Interviewer: What is the target, and where does the binder sit?

Designer: It is a stress responsive A/B barrel domain protein. The site is mostly helical, a hydrophobic patch bordered by charged side chains, and an 85-residue minibinder meets it with two helices and a loop. The structures are modelled, so every effect on binding is a prediction rather than a measurement.

Interviewer: The target sequence is: MTEQTRRSFLGRLAKGAALGGLLLLPGQPASAGSAKKGFIHQVYFWLRKPENEQDKARLLEGLRMLSKVKTIREYHIGVPAGATRDVVDASYAISWMLVFKDKAAQDAYQVDPIHLKFVEEYSALWSKVVVYDSIAVE

The starting binder is: MTEQELRERLAEIVEDMIDEIEEAQELVSAAYVLEMAAIAKKYPEPSPDGEDERRKQAAFDRYVERMRPLRPPKDALEALLALLQ

Each variant is compared with the incumbent, the best binder so far. What happens with aspartate 19 to asparagine plus lysine 74 to isoleucine?

Designer: The variant ranks worse. Binder Lys74 had a salt bridge with target Glu120, while binder Asp19 had no consistent partner. Losing that bridge may matter, but the variant cannot be placed reliably on the target, and neither replacement is isolated.

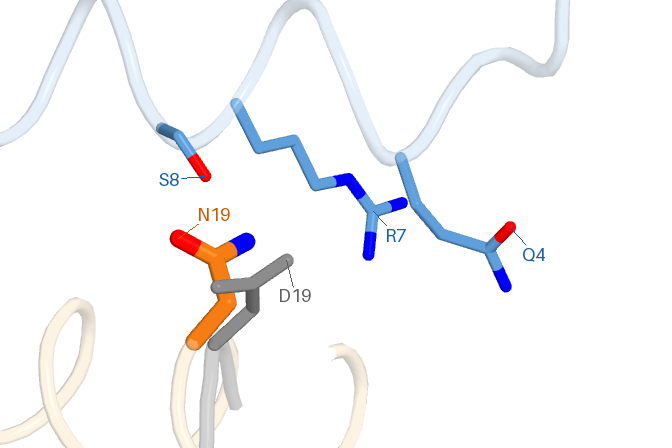
Aspartate 19 to asparagine, with the old side chain gray, the new one orange, and target Gln4, Arg7 and Ser8 blue. These views use one predicted model apiece and draw its polar contacts as dashes; only those that persist from model to model count as bonds in the text.

Interviewer: And arginine 68 to glutamine?

Designer: Predicted affinity rises, making this the incumbent. The arginine sat near target Arg48, positive against positive. In a shifted pose, neutral glutamine hydrogen-bonds to that residue and to the backbone of target Ser123 and Trp126, while still resting against Ser123 and Ala124. Trading repulsion for hydrogen bonds probably explains the gain.

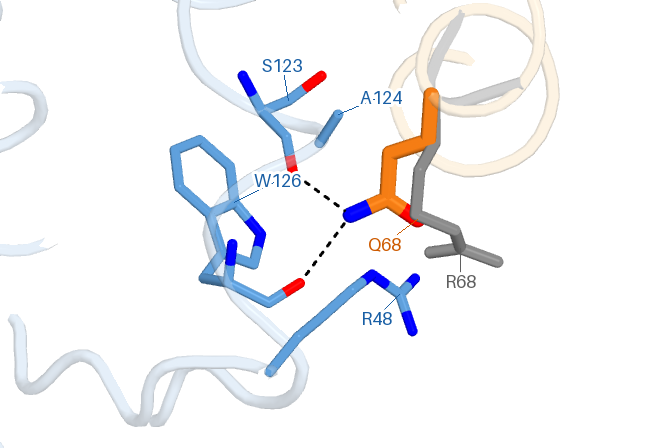
Arginine 68 to glutamine, with target Arg48, Ser123, Ala124 and Trp126.

Interviewer: What about lysine 56 to asparagine with tyrosine 63 to phenylalanine?

Designer: The modelled interface improves, and both are carried forward. Binder position 56 gives up a salt bridge with target Asp107 but escapes the like charge of target Lys103. Binder Phe63, lacking the hydroxyl, loses a hydrogen bond to the backbone of target Leu116, yet keeps its ring against Leu116 and Val119. This pair alone cannot show which replacement helps.

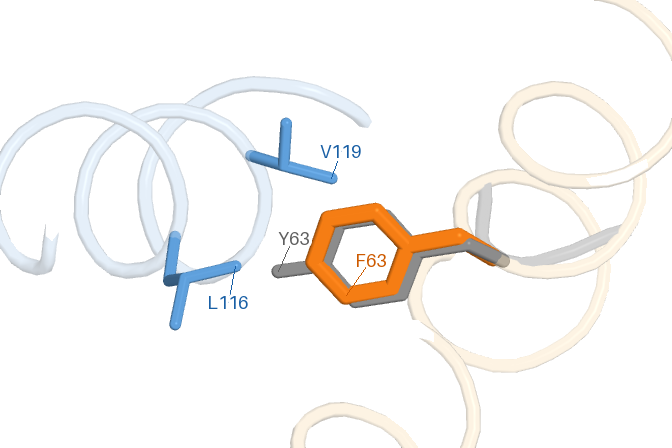
Tyrosine 63 to phenylalanine, with target Leu116 and Val119.

Interviewer: Glutamate 23 to lysine, together with glutamate 45 to proline?

Designer: The predicted effect is negative. Binder position 23 has no lasting contact either way, and position 45 only grazes the target. The pose moves, and neighbouring Pro46 comes off target Lys103. A second proline may constrain the loop awkwardly, though the charge reversal could also contribute.

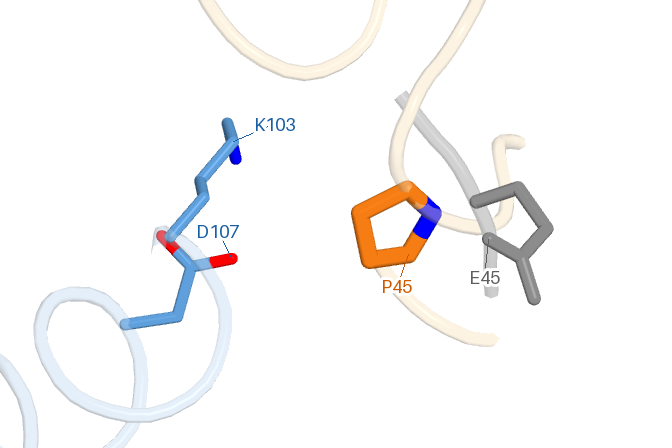
Glutamate 45 to proline, with target Lys103 and Asp107.

Interviewer: How about phenylalanine 60 to leucine with phenylalanine 63 to tyrosine?

Designer: That ranks far worse. Binder Phe60 lay against target His115 and Val119, whereas leucine reaches only Val119. Binder Tyr63 keeps target Leu116 but loses Val119. Each position now covers less of the patch, a plausible reason for the drop.

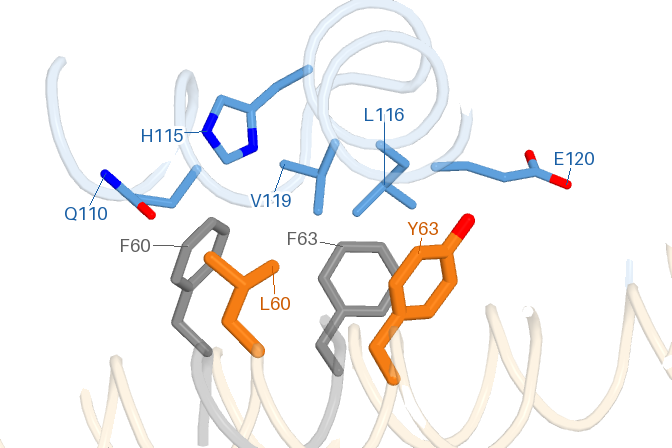
Phenylalanine 60 to leucine and phenylalanine 63 to tyrosine, with target His115, Leu116 and Val119.

Interviewer: What does asparagine 56 to lysine do alone?

Designer: Predicted affinity is essentially unchanged, so the incumbent stays. The bridge to target Asp107 returns along with the repulsion from target Lys103, and they may cancel. This suggests that binder Phe63 supplied the earlier paired gain.

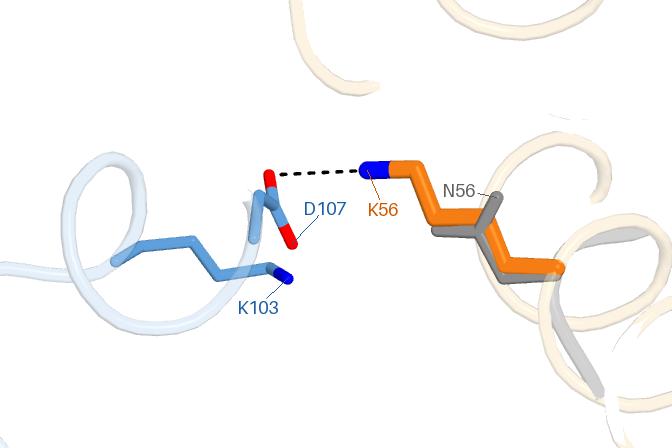
Asparagine 56 to lysine, with target Lys103 and Asp107.

Interviewer: And glutamine 25 to asparagine plus phenylalanine 63 to tryptophan?

Designer: The modelled interface deteriorates sharply. Binder Asn25 hydrogen-bonds to target Glu120, where glutamine made a packing contact. Tryptophan still meets target Leu116 and Val119, but the binder shifts and its Tyr32 loses a hydrogen bond to target Gln110. The larger ring may be too bulky, although the two effects are not separated.

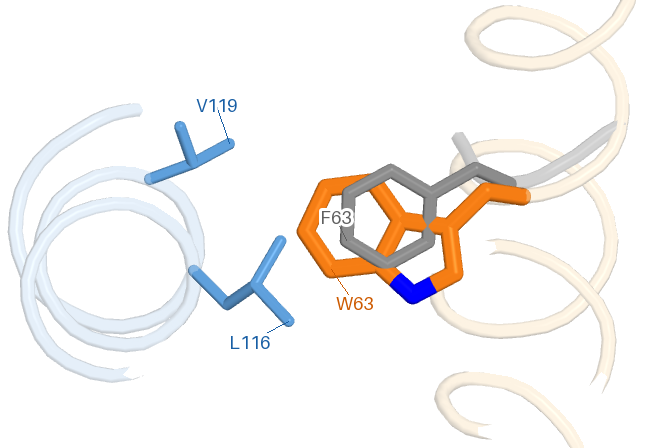
Phenylalanine 63 to tryptophan, with target Leu116 and Val119.

Interviewer: Glutamate 53 to threonine with methionine 67 to tyrosine?

Designer: It ranks about the same, and neither is kept. Threonine removes a negative charge near target Asp133, while tyrosine touches target Glu120 but loses methionine's contact with Val119. A benefit and a cost may offset each other.

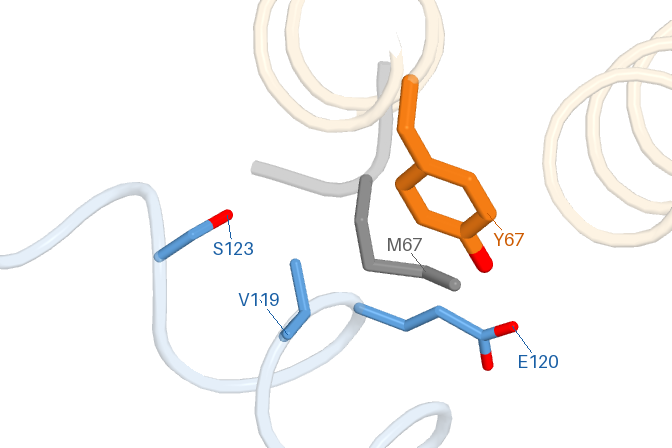
Methionine 67 to tyrosine, with target Val119, Glu120 and Ser123.

Interviewer: What about valine 33 to phenylalanine?

Designer: It is predicted to weaken binding. Valine sits against both Val111 and Leu116 of the target, and phenylalanine retains only Val111. The compact, branched side chain seems to fit this spot better than a ring.

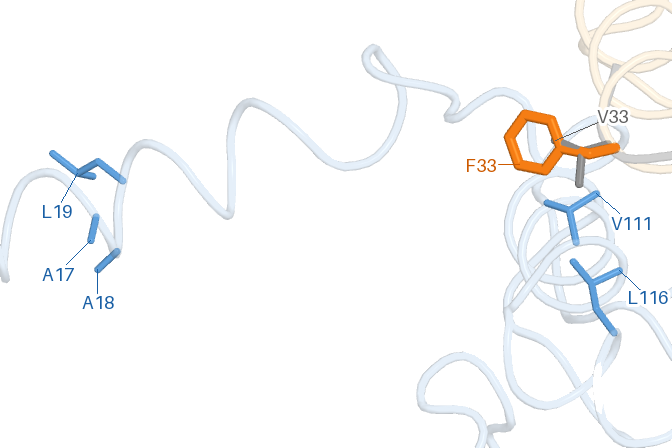
Valine 33 to phenylalanine, with target residues including Val111 and Leu116.

Interviewer: And proline 46 to aspartate, in the loop?

Designer: Predicted affinity falls steeply. Proline rested on target Lys103. Aspartate might seem a natural partner for lysine, but it finds no stable contact, and binder Val33 leaves target Leu116 as the pose changes. Proline's rigid ring may help hold the loop in shape.

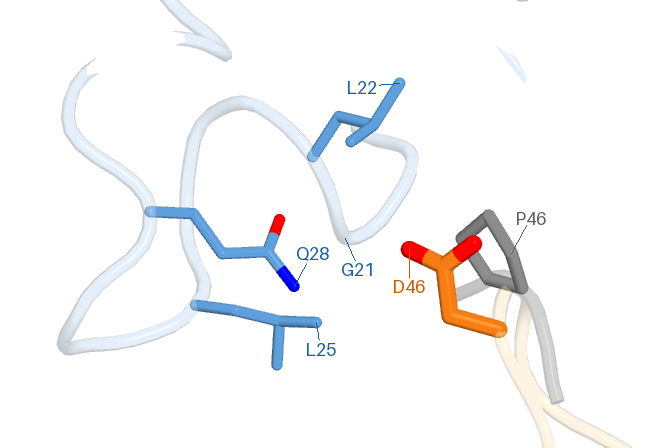
Proline 46 to aspartate, with target Gly21, Leu22, Leu25 and Gln28.

Interviewer: How does tyrosine 32 to histidine fare?

Designer: The predicted effect is strongly negative. From the binder's first helix, tyrosine hydrogen-bonds to target Gln110 and lies against both it and Leu116. Histidine only brushes them, and binder Val33, Met36 and Pro46 also lose contacts. The smaller, more polar ring apparently cannot span the same gap.

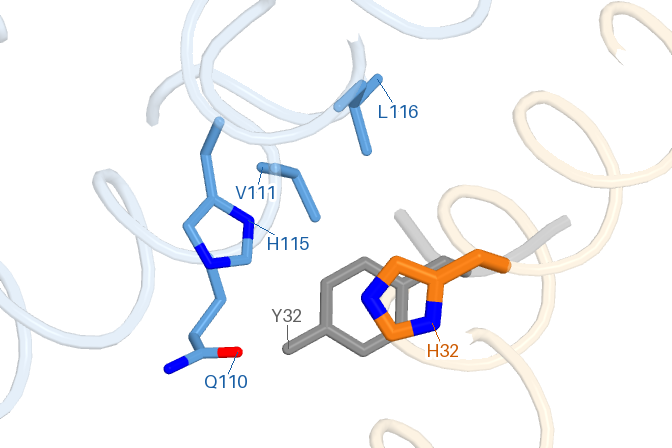
Tyrosine 32 to histidine, with target Gln110, Val111, His115 and Leu116.

Interviewer: Phenylalanine 60 to aspartate?

Designer: This variant ranks far worse. The ring that covered target His115 and Val119 is gone, and no reliable bound arrangement emerges. A short, charged side chain is probably a poor match here, since burying it would cost its favorable interactions with water.

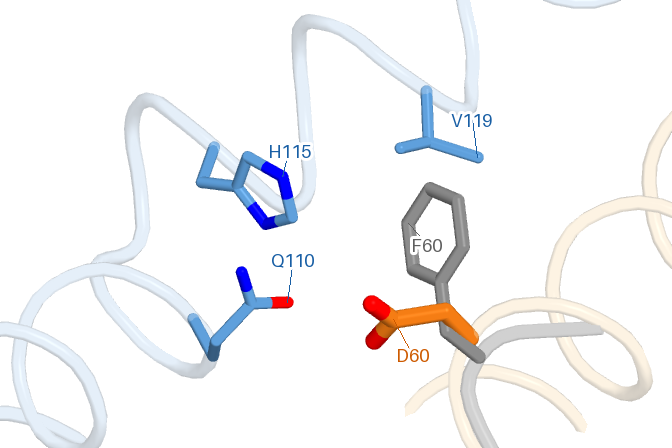
Phenylalanine 60 to aspartate, with target Gln110, His115 and Val119.

Interviewer: What about glutamine 25 to asparagine with tyrosine 43 to lysine?

Designer: The modelled interface deteriorates. Binder Asn25 stays against target Glu120 and adds a hydrogen bond. In the binder's loop, Tyr43 had a backbone hydrogen bond to target Lys103, which the new lysine scarcely reaches. That loss may matter, but Asn25 appears in two poorer variants and cannot be cleared.

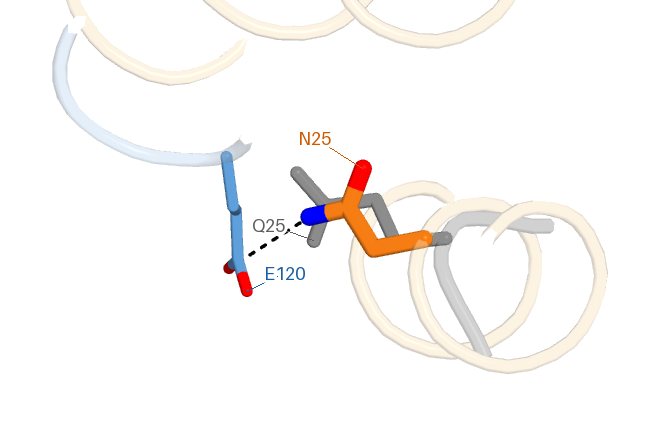
Glutamine 25 to asparagine, with target Glu120.

Interviewer: And arginine 71 to lysine?

Designer: It ranks better and becomes the incumbent. Both side chains lie against target Glu121 and form a salt bridge with it, while binder Lys74 loses its bridge to target Glu120. The contacts do not explain this gain.

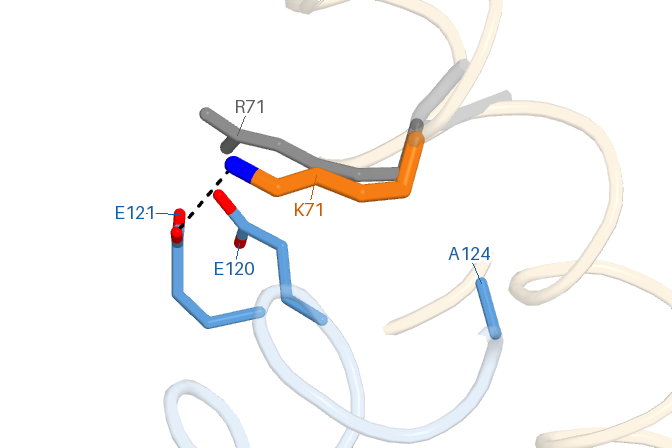
Arginine 71 to lysine, with target Glu120, Glu121 and Ala124.

Interviewer: Glutamate 45 to aspartate?

Designer: The predicted effect is neutral, and the incumbent stands. Neither side chain holds a contact with the target, so shortening this loop residue while keeping its charge presumably changes little.

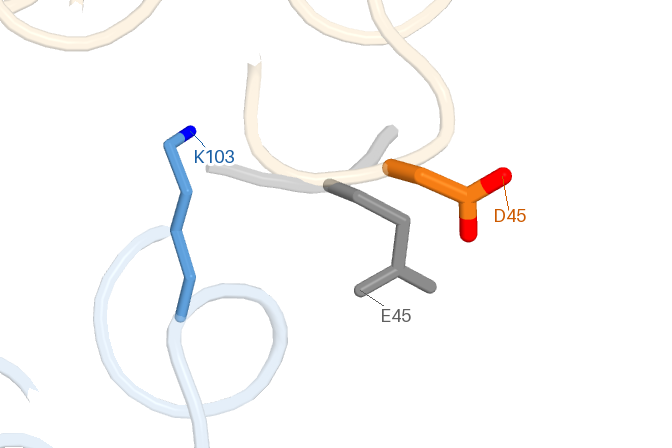
Glutamate 45 to aspartate, with target Lys103.

Interviewer: What about asparagine 56 to lysine with methionine 67 to glutamine?

Designer: The pair is predicted to strengthen binding, and both are kept. Binder Lys56 again bridges to target Asp107, near Lys103. Glutamine preserves methionine's contacts with target Val119 and Glu120, and its polar tip may suit that border between hydrophobic and charged surface. Lysine alone was neutral in an earlier incumbent, which hints at glutamine without isolating it.

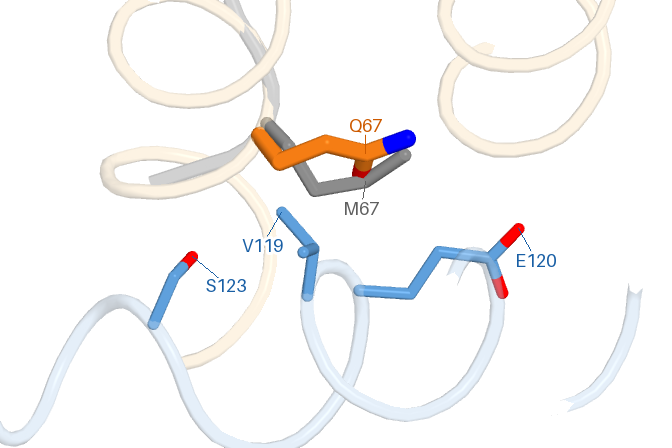
Methionine 67 to glutamine, with target Val119, Glu120 and Ser123.

Interviewer: Which design is best overall?

Designer: That one, which ranks far better than the start and has a confidently predicted interface. It carries Phe63, Gln67, Gln68 and Lys71, with position 56 back at its original lysine.

Its sequence is: MTEQELRERLAEIVEDMIDEIEEAQELVSAAYVLEMAAIAKKYPEPSPDGEDERRKQAAFDRFVERQQPLKPPKDALEALLALLQ

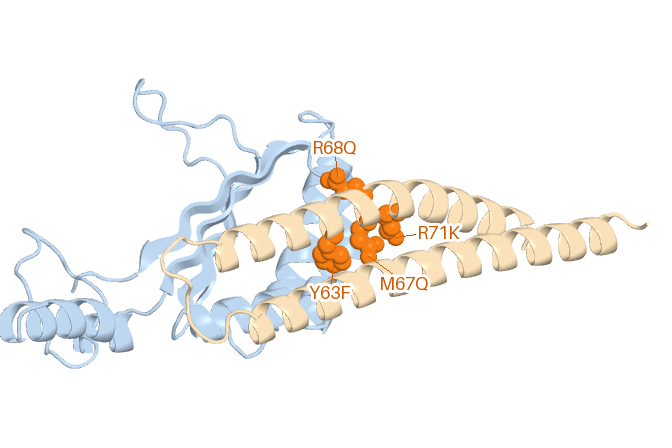
The final complex, with the target pale blue, the binder pale orange, and side chains that differ from the start as orange spheres.

Interviewer: So what does this target want from a binder?

Designer: The predictions favor an aromatic centre. Binder Phe60 and Phe63 cover target His115, Leu116 and Val119, while binder Tyr32 combines packing with hydrogen bonds to target Gln110. A compact valine at binder position 33 and a loop proline at 46 appear to support them.

At the rim, they favor neutral, polar glutamines at binder positions 67 and 68, the latter avoiding a positive charge beside target Arg48. Binder Lys71 and Lys74 pair with target Glu121, though a salt bridge beside a like charge, as at binder position 56, may add nothing.

Within the binder, they argue most clearly against histidine at 32, phenylalanine at 33 and aspartate at 46 or 60. Leucine at 60 and tyrosine or tryptophan at 63 also look unfavorable, although that evidence comes from paired replacements.